Designing a minibinder for a rubrerythrin diiron-binding domain

The target, a rubrerythrin diiron-binding domain-containing protein from a Deltaproteobacteria bacterium: MGNEESRKDYISKVFKAAFKSEMDGHVFYAHAADLTSDDFGKGVFNRLAAEELMHLDAIRTIAESLEKGGDWMNYKDALKAETAAKRESSVFPDDNELMEKLKVEQSDINAVSIAIENEERAVEFYNDLLKGAETPEERVFLTEILEMEKVHLKLLRWEYESLLKDGFWGDFMEFSVEKELG

The starting binder, 65 residues long: EKKKTVLEMLIEIVDKYFEYVEEAKKKNKKSADLAEKAYKYFKAFLDSDDDDIDEEDFEAMMAFR

The predicted pose of the binder on its target:
Amino acid sequence: MGNEESRKDYISKVFKAAFKSEMDGHVFYAHAADLTSDDFGKGVFNRLAAEELMHLDAIRTIAESLEKGGDWMNYKDALKAETAAKRESSVFPDDNELMEKLKVEQSDINAVSIAIENEERAVEFYNDLLKGAETPEERVFLTEILEMEKVHLKLLRWEYESLLKDGFWGDFMEFSVEKELG
Amino acid sequence: EKKKTVLEMLIEIVDKYFEYVEEAKKKNKKSADLAEKAYKYFKAFLDSDDDDIDEEDFEAMMAFR
Repeated sequence: MGNEESRKDYISKVFKAAFKSEMDGHVFYAHAADLTSDDFGKGVFNRLAAEELMHLDAIRTIAESLEKGGDWMNYKDALKAETAAKRESSVFPDDNELMEKLKVEQSDINAVSIAIENEERAVEFYNDLLKGAETPEERVFLTEILEMEKVHLKLLRWEYESLLKDGFWGDFMEFSVEKELG
Repeated sequence: EKKKTVLEMLIEIVDKYFEYVEEAKKKNKKSADLAEKAYKYFKAFLDSDDDDIDEEDFEAMMAFR
């Protein structure tokens, strides 16, 4: 059975990191959308910002269930159980320090490149947490989060390629998992 | 005296974060601006050594409205 206190500490660390990662993502994407003038690009970043909030709420719901002595809730089921209406971020220009890198290199390619780096760090982070997982439930939870971050990364890389090849954003509504399953 | 767990504190932080985002949307203000401001306070807690969680400091942080 393992050390109960050590397991609680590990679980708390996992959720702390997940909440931090999702909040970081939401703030970043909200500002990136504001700094992007192209309508498709704004749409991409606004959707990613909204998805970070949905992920945050789903993770919060699972954390609450565990805190009340319940079982791990499947991540996809947590998304369906979300009671809050669509949480959409309205994004306008903002503060200097967090977004200074984006402001200095204000181009669509640079914004997407920085976003890719952030998602790569998130993927690496969740992979590292997965190495410490001891139960099937912990592995499922972390894997589902990791898969979502990988979908974000694939979308951003697809948009990056579109910007490089065509000089404009791809229509994000046409992006599909089928292109990635290959 | 019952002490809040780290997970309970984290859930409260997330709920407060959503309150700021929703308030910004309701007032047609920059939701990213309010979210970043709230996250800045929570980031200090989230990045700190959480082994020494002072409930009084946490409650002071959460009193921000």

The target's site is mostly helical, spanning Ser12 to Asp34 and Leu53 to Glu67, with nonpolar Phe19, Met23 and Leu56 among charged Lys16, Lys20 and Arg60. The binder's first two helices lie against it. Every structure and outcome here is computed, with nothing measured. Each trial mutates the binder's parent sequence, the best design so far.

Trial 1. What does p.Asp33Lys/p.Glu36Leu/p.Asp47Tyr do in helix 2?

Result: It is predicted to bind worse, and the parent stays. Leu36 gives up glutamate's hydrogen bond to target His31 and meets Pro93 instead as the pose shifts. Tyr47 trades a salt bridge with target Lys20 for a hydrogen bond to Asp24. The lost polar pairings may be responsible.

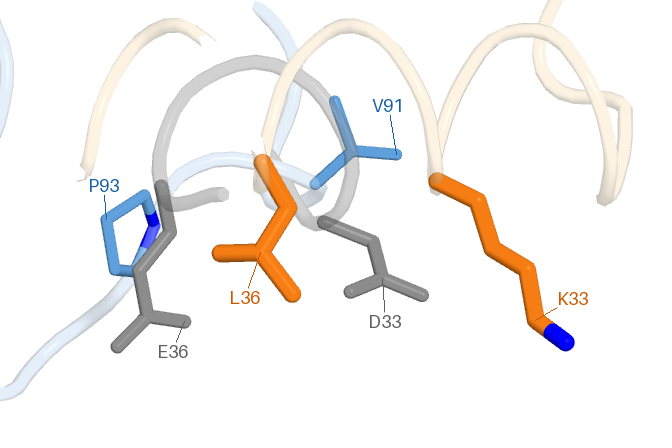
Close-up of p.Glu36Leu/p.Asp33Lys near target Val91 and Pro93, the old binder laid onto the new pose, with old side chains gray, new ones orange and target residues blue. These views use one predicted model apiece and draw its polar contacts as dashes; some don't hold up in repeat predictions, and the text doesn't count them.

Trial 2. How does p.Ile11Trp/p.Val14Tyr/p.Asp15Tyr fare in helix 1?

Result: It ranks far lower, with no reliable placement, and is dropped. All three original residues meet target Arg60, Asp15 through a salt bridge. The aromatic replacements remove that charge pair and probably crowd the surface.

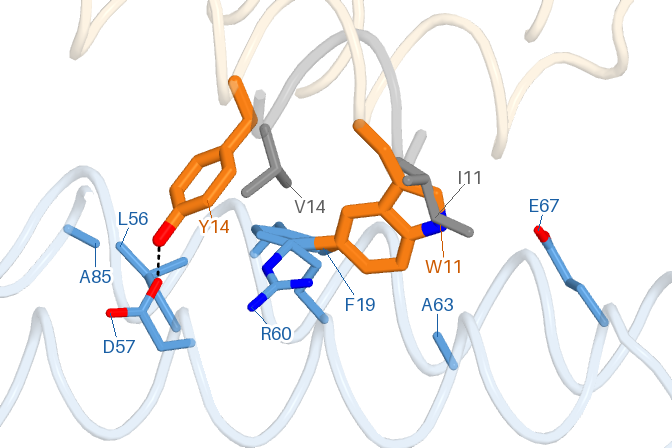
p.Val14Tyr/p.Ile11Trp with target Phe19, Leu56, Arg60 and Ala63.

Trial 3. What follows from p.Glu8Leu/p.Phe18Gln/p.Asp33Asn?

Result: The model finds binding much less likely and settles on no pose, so the parent stays. Leu8 removes a like charge beside target Glu67, but polar Gln18 replaces a helix 1 ring resting on target Leu53, Leu56 and Asp57, plausibly the greater cost.

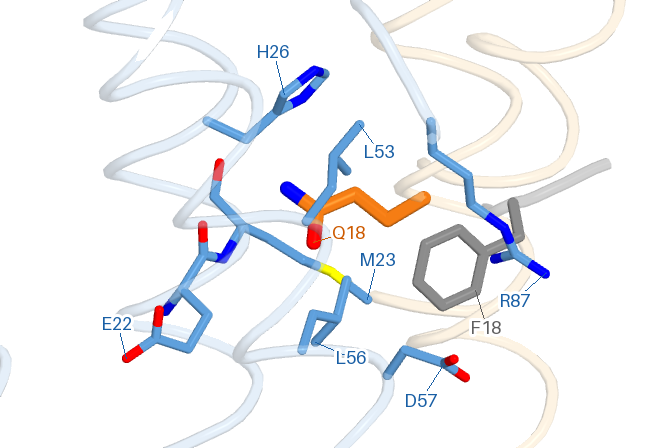
p.Phe18Gln, laid onto the earlier pose, with target Leu53, Leu56 and Asp57.

Trial 4. What about p.Leu10Lys/p.Phe18Gln/p.Ala32Gly?

Result: This is expected to be a much weaker binder and is dropped. Its position is uncertain. Lys10 puts a positive charge where leucine lay against target Lys16 and Phe19, while Gly32 removes the methyl group facing target Ala30 and His31. Either could compound the loss of Phe18.

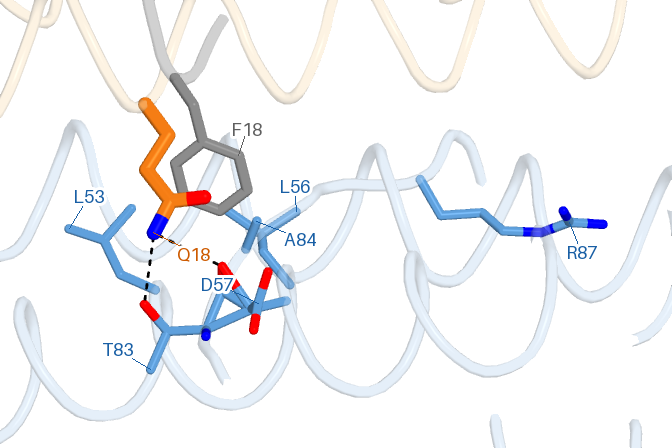
p.Phe18Gln with target Leu53, Leu56 and Asp57.

Trial 5. How does p.Ile11Tyr/p.Tyr17Met/p.Lys25Tyr compare?

Result: It is predicted to bind far worse, without a dependable pose, and is discarded. In helix 1, Tyr17 covers target Met23 and Leu56 and hydrogen-bonds to His26, a bond methionine is poorly suited to replace. Tyr11 may also be too bulky beside target Ala63.

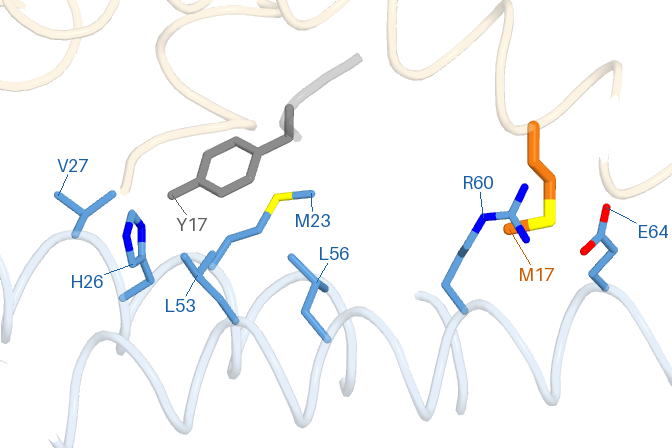
p.Tyr17Met, laid onto the earlier pose, with target Met23, His26 and Leu56.

Trial 6. What does p.Val6Gln/p.Phe18Tyr/p.Asp47Glu do?

Result: It ranks about the same, so the parent stays. Tyr18 preserves the ring's packing and adds hydrogen bonding to the target backbone at Leu53 and Asp57. Glu47 keeps the salt bridge with target Lys20, while Gln6 only grazes target Ser12. The main interactions survive, which may explain the tie.

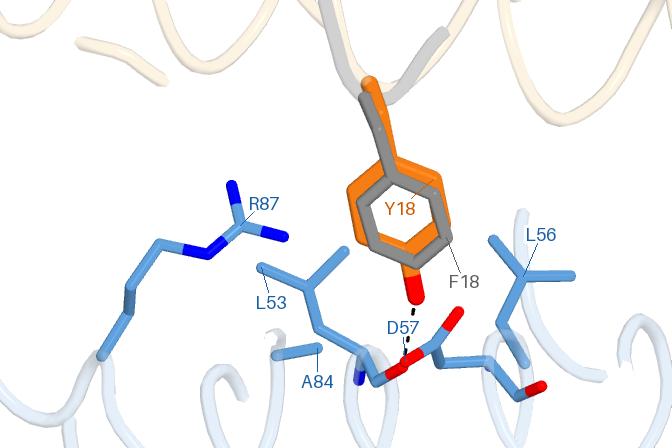
p.Phe18Tyr with target Leu53, Leu56 and Asp57.

Trial 7. What comes of p.Leu10Lys/p.Phe18Gln/p.Lys25Asp?

Result: The set is expected to reduce affinity sharply and is not kept. No convincing complex emerges. Lys25 hardly reaches the target, so suspicion falls on the two nonpolar side chains replaced, as in trial 4.

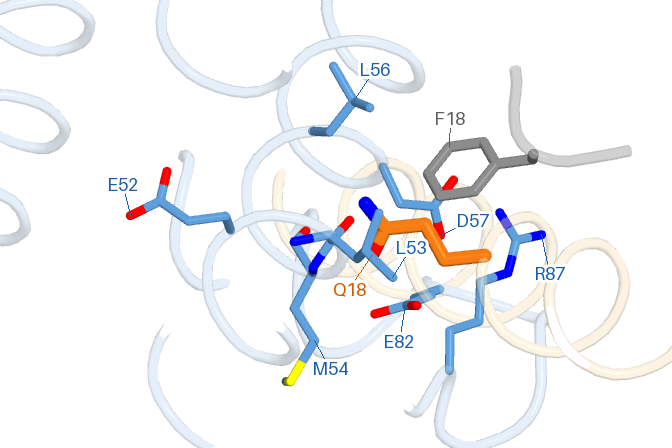
p.Phe18Gln, laid onto the earlier pose, with target Leu53, Leu56 and Asp57.

Trial 8. How does p.Leu7Phe/p.Leu10Asp/p.Tyr17Phe fare?

Result: By the model it is less likely to bind, and the parent stands. Phe7 keeps leucine's contacts and reaches target Glu67, and Asp10 forms a salt bridge with target Lys16. However, Phe17 lacks the hydroxyl that bonded to target His26, and the pose shifts. Losing that bond and placing a charge against target Phe19 may outweigh the gains.

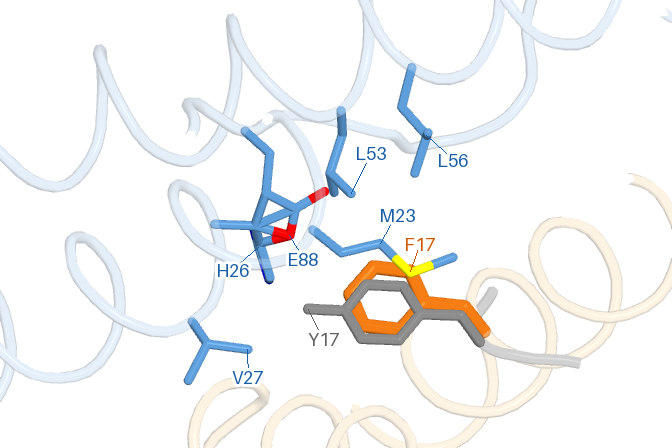
p.Tyr17Phe with target Met23, His26, Val27 and Leu56.

Trial 9. What happens with p.Val14Ala/p.Ala32Met/p.Lys43Phe?

Result: Predicted binding is essentially unchanged, and the parent stays. In a shifted pose, Ala14 retains target Arg60 but loses Phe19, Met23 and Leu56, and Met32 loses target Ala30. Phe43, in helix 2, gains packing against target Lys20 and Asp24, perhaps offsetting those losses.

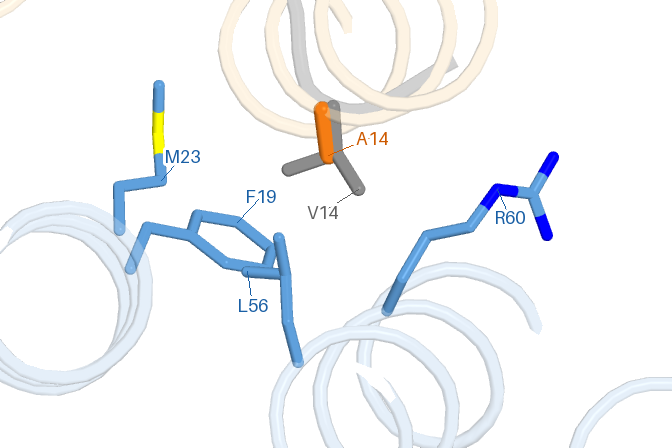
p.Val14Ala with target Phe19, Met23, Leu56 and Arg60.

Trial 10. What does p.Asp15Val/p.Val21Ser/p.Tyr39Asn do?

Result: It ranks far lower and is dropped, with no trustworthy pose. Val15 cannot form the salt bridge with target Arg60, and Asn39 is probably too short to cover target Met23, Asp24 and Val27 as tyrosine does from helix 2.

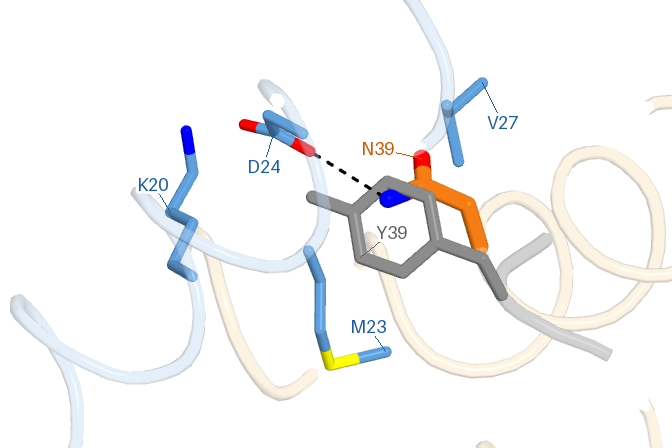
p.Tyr39Asn with target Lys20, Met23, Asp24 and Val27.

Trial 11. How does p.Val14Phe/p.Tyr17Thr/p.Asp33His compare?

Result: A much weaker binder is expected, so the parent remains. The model cannot place it confidently. Phe14 may overfill valine's spot between target Phe19 and Leu56, while Thr17 removes the ring that reached target His26.

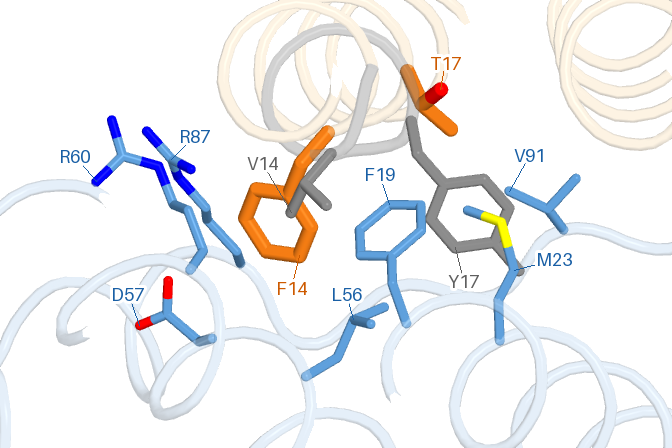
p.Val14Phe/p.Tyr17Thr with target Phe19, Met23, Leu56 and Arg60.

Trial 12. What follows from p.Phe18Pro/p.Ser31Ala/p.Ala32Thr?

Result: It is predicted to bind far worse and is discarded, its docking unresolved. Proline lacks the backbone hydrogen a helix needs, so Pro18 probably distorts helix 1 besides giving up the ring against target Leu53 and Leu56.

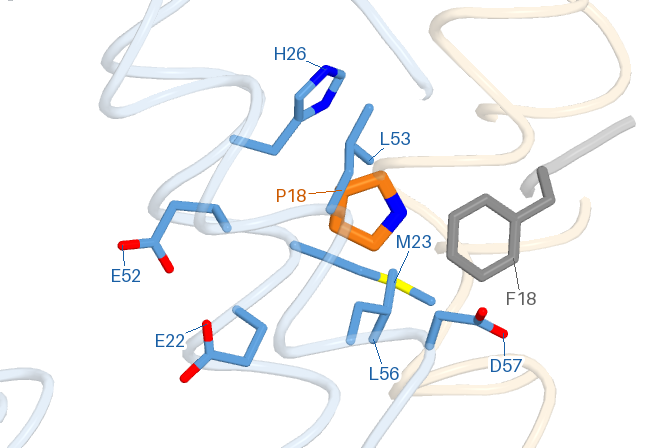
p.Phe18Pro, laid onto the earlier pose, with target Leu53, Leu56 and Asp57.

Trial 13. What about p.Val14Ala/p.Phe18Ile/p.Glu22Phe?

Result: The set is expected to enhance affinity and becomes the parent sequence. Ala14 still meets target Phe19, Leu56 and Arg60, and Ile18 keeps target Leu56 and Asp57. Binder Tyr17 now reaches target Leu53, though binder Tyr39 and Phe45 lose hydrogen bonds. Position 22 makes no steady contact before or after. Smaller nonpolar side chains may seat helix 1 better, but no single mutation can be credited.

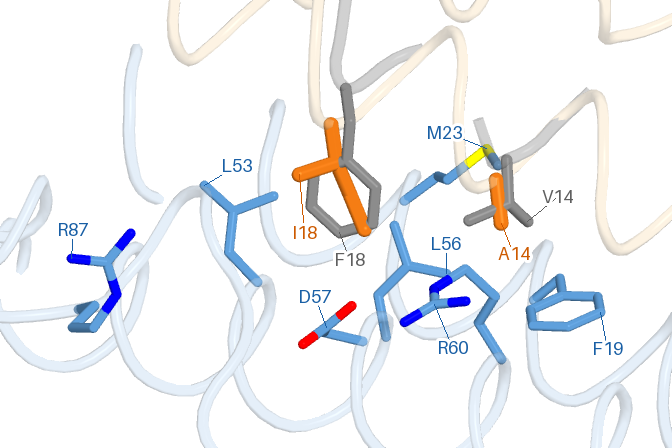
p.Val14Ala/p.Phe18Ile with target Phe19, Leu53, Leu56 and Arg60.

Trial 14. What does p.Lys43Phe/p.Glu55Asn/p.Asp57Glu do?

Result: It ranks higher and is carried forward. Lys43 sat near the like charge of target Lys20, whereas Phe43 packs against that residue, and binder Phe45 regains its backbone hydrogen bond to target Lys16. The helix 3 mutations have no steady target contact. Relieved repulsion is a plausible cause, though Phe43 brought no net gain among different companions in trial 9.

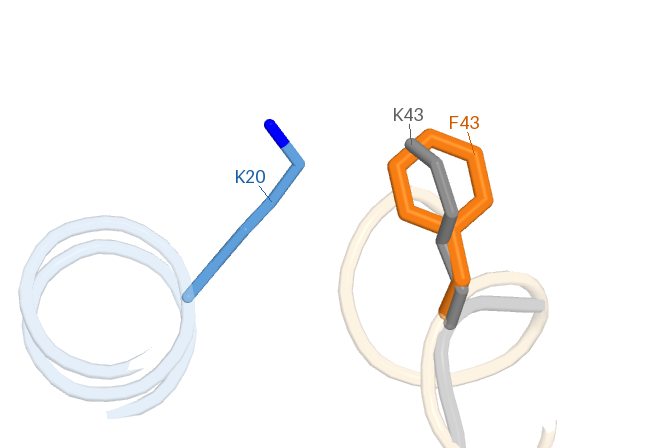
p.Lys43Phe with target Lys20.

Trial 15. How does p.Lys25Arg/p.Lys40Glu/p.Tyr41Asn fare?

Result: Expected affinity holds about level, and the parent stays. Arg25 rests on target Val91, where lysine only brushed Phe92. Positions 40 and 41 remain without steady contacts, consistent with little change.

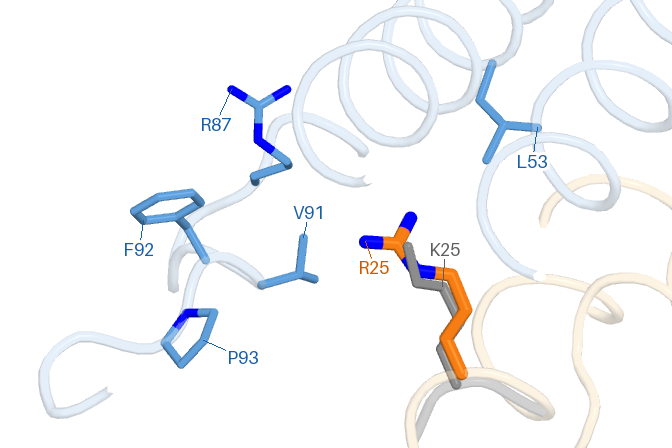
p.Lys25Arg with target Val91, Phe92 and Pro93.

The best design comes from trial 14 and carries p.Val14Ala/p.Phe18Ile/p.Glu22Phe/p.Lys43Phe/p.Glu55Asn/p.Asp57Glu. It is predicted to bind far better than the start, with a confidently modelled interface.

Its sequence: EKKKTVLEMLIEIADKYIEYVFEAKKKNKKSADLAEKAYKYFFAFLDSDDDDIDNEEFEAMMAFR

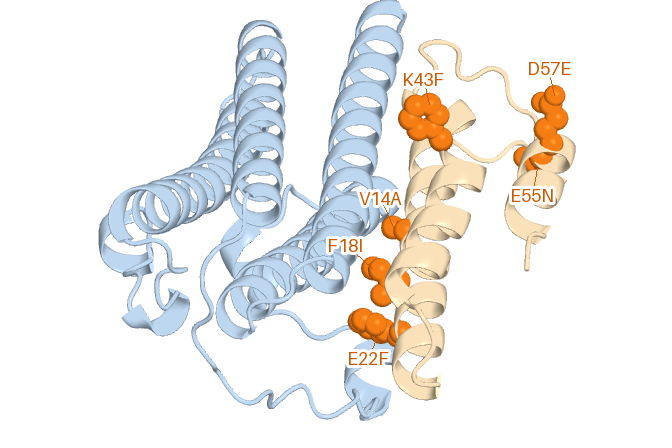
The final complex, target pale blue and binder pale orange, with side chains that differ from the start as orange spheres.

What does this target want? Since mutations came in groups, the lessons are inferences. In binder helix 1, the predictions favor aliphatic Leu7, Leu10 and Ile11, a small residue at 14, and isoleucine or a ring at 18 against target Leu56. They also favor Tyr17 bonded to target His26 and Asp15 paired with target Arg60. In helix 2, they favor Glu36 at target His31, Tyr39 over target Met23 and Val27, and both Phe43 and an acid at 47 beside target Lys20. They argue against aromatics at 11, 14 or 15, charges at 10, glutamine or proline at 18, and losing the tyrosine at 17 or 39.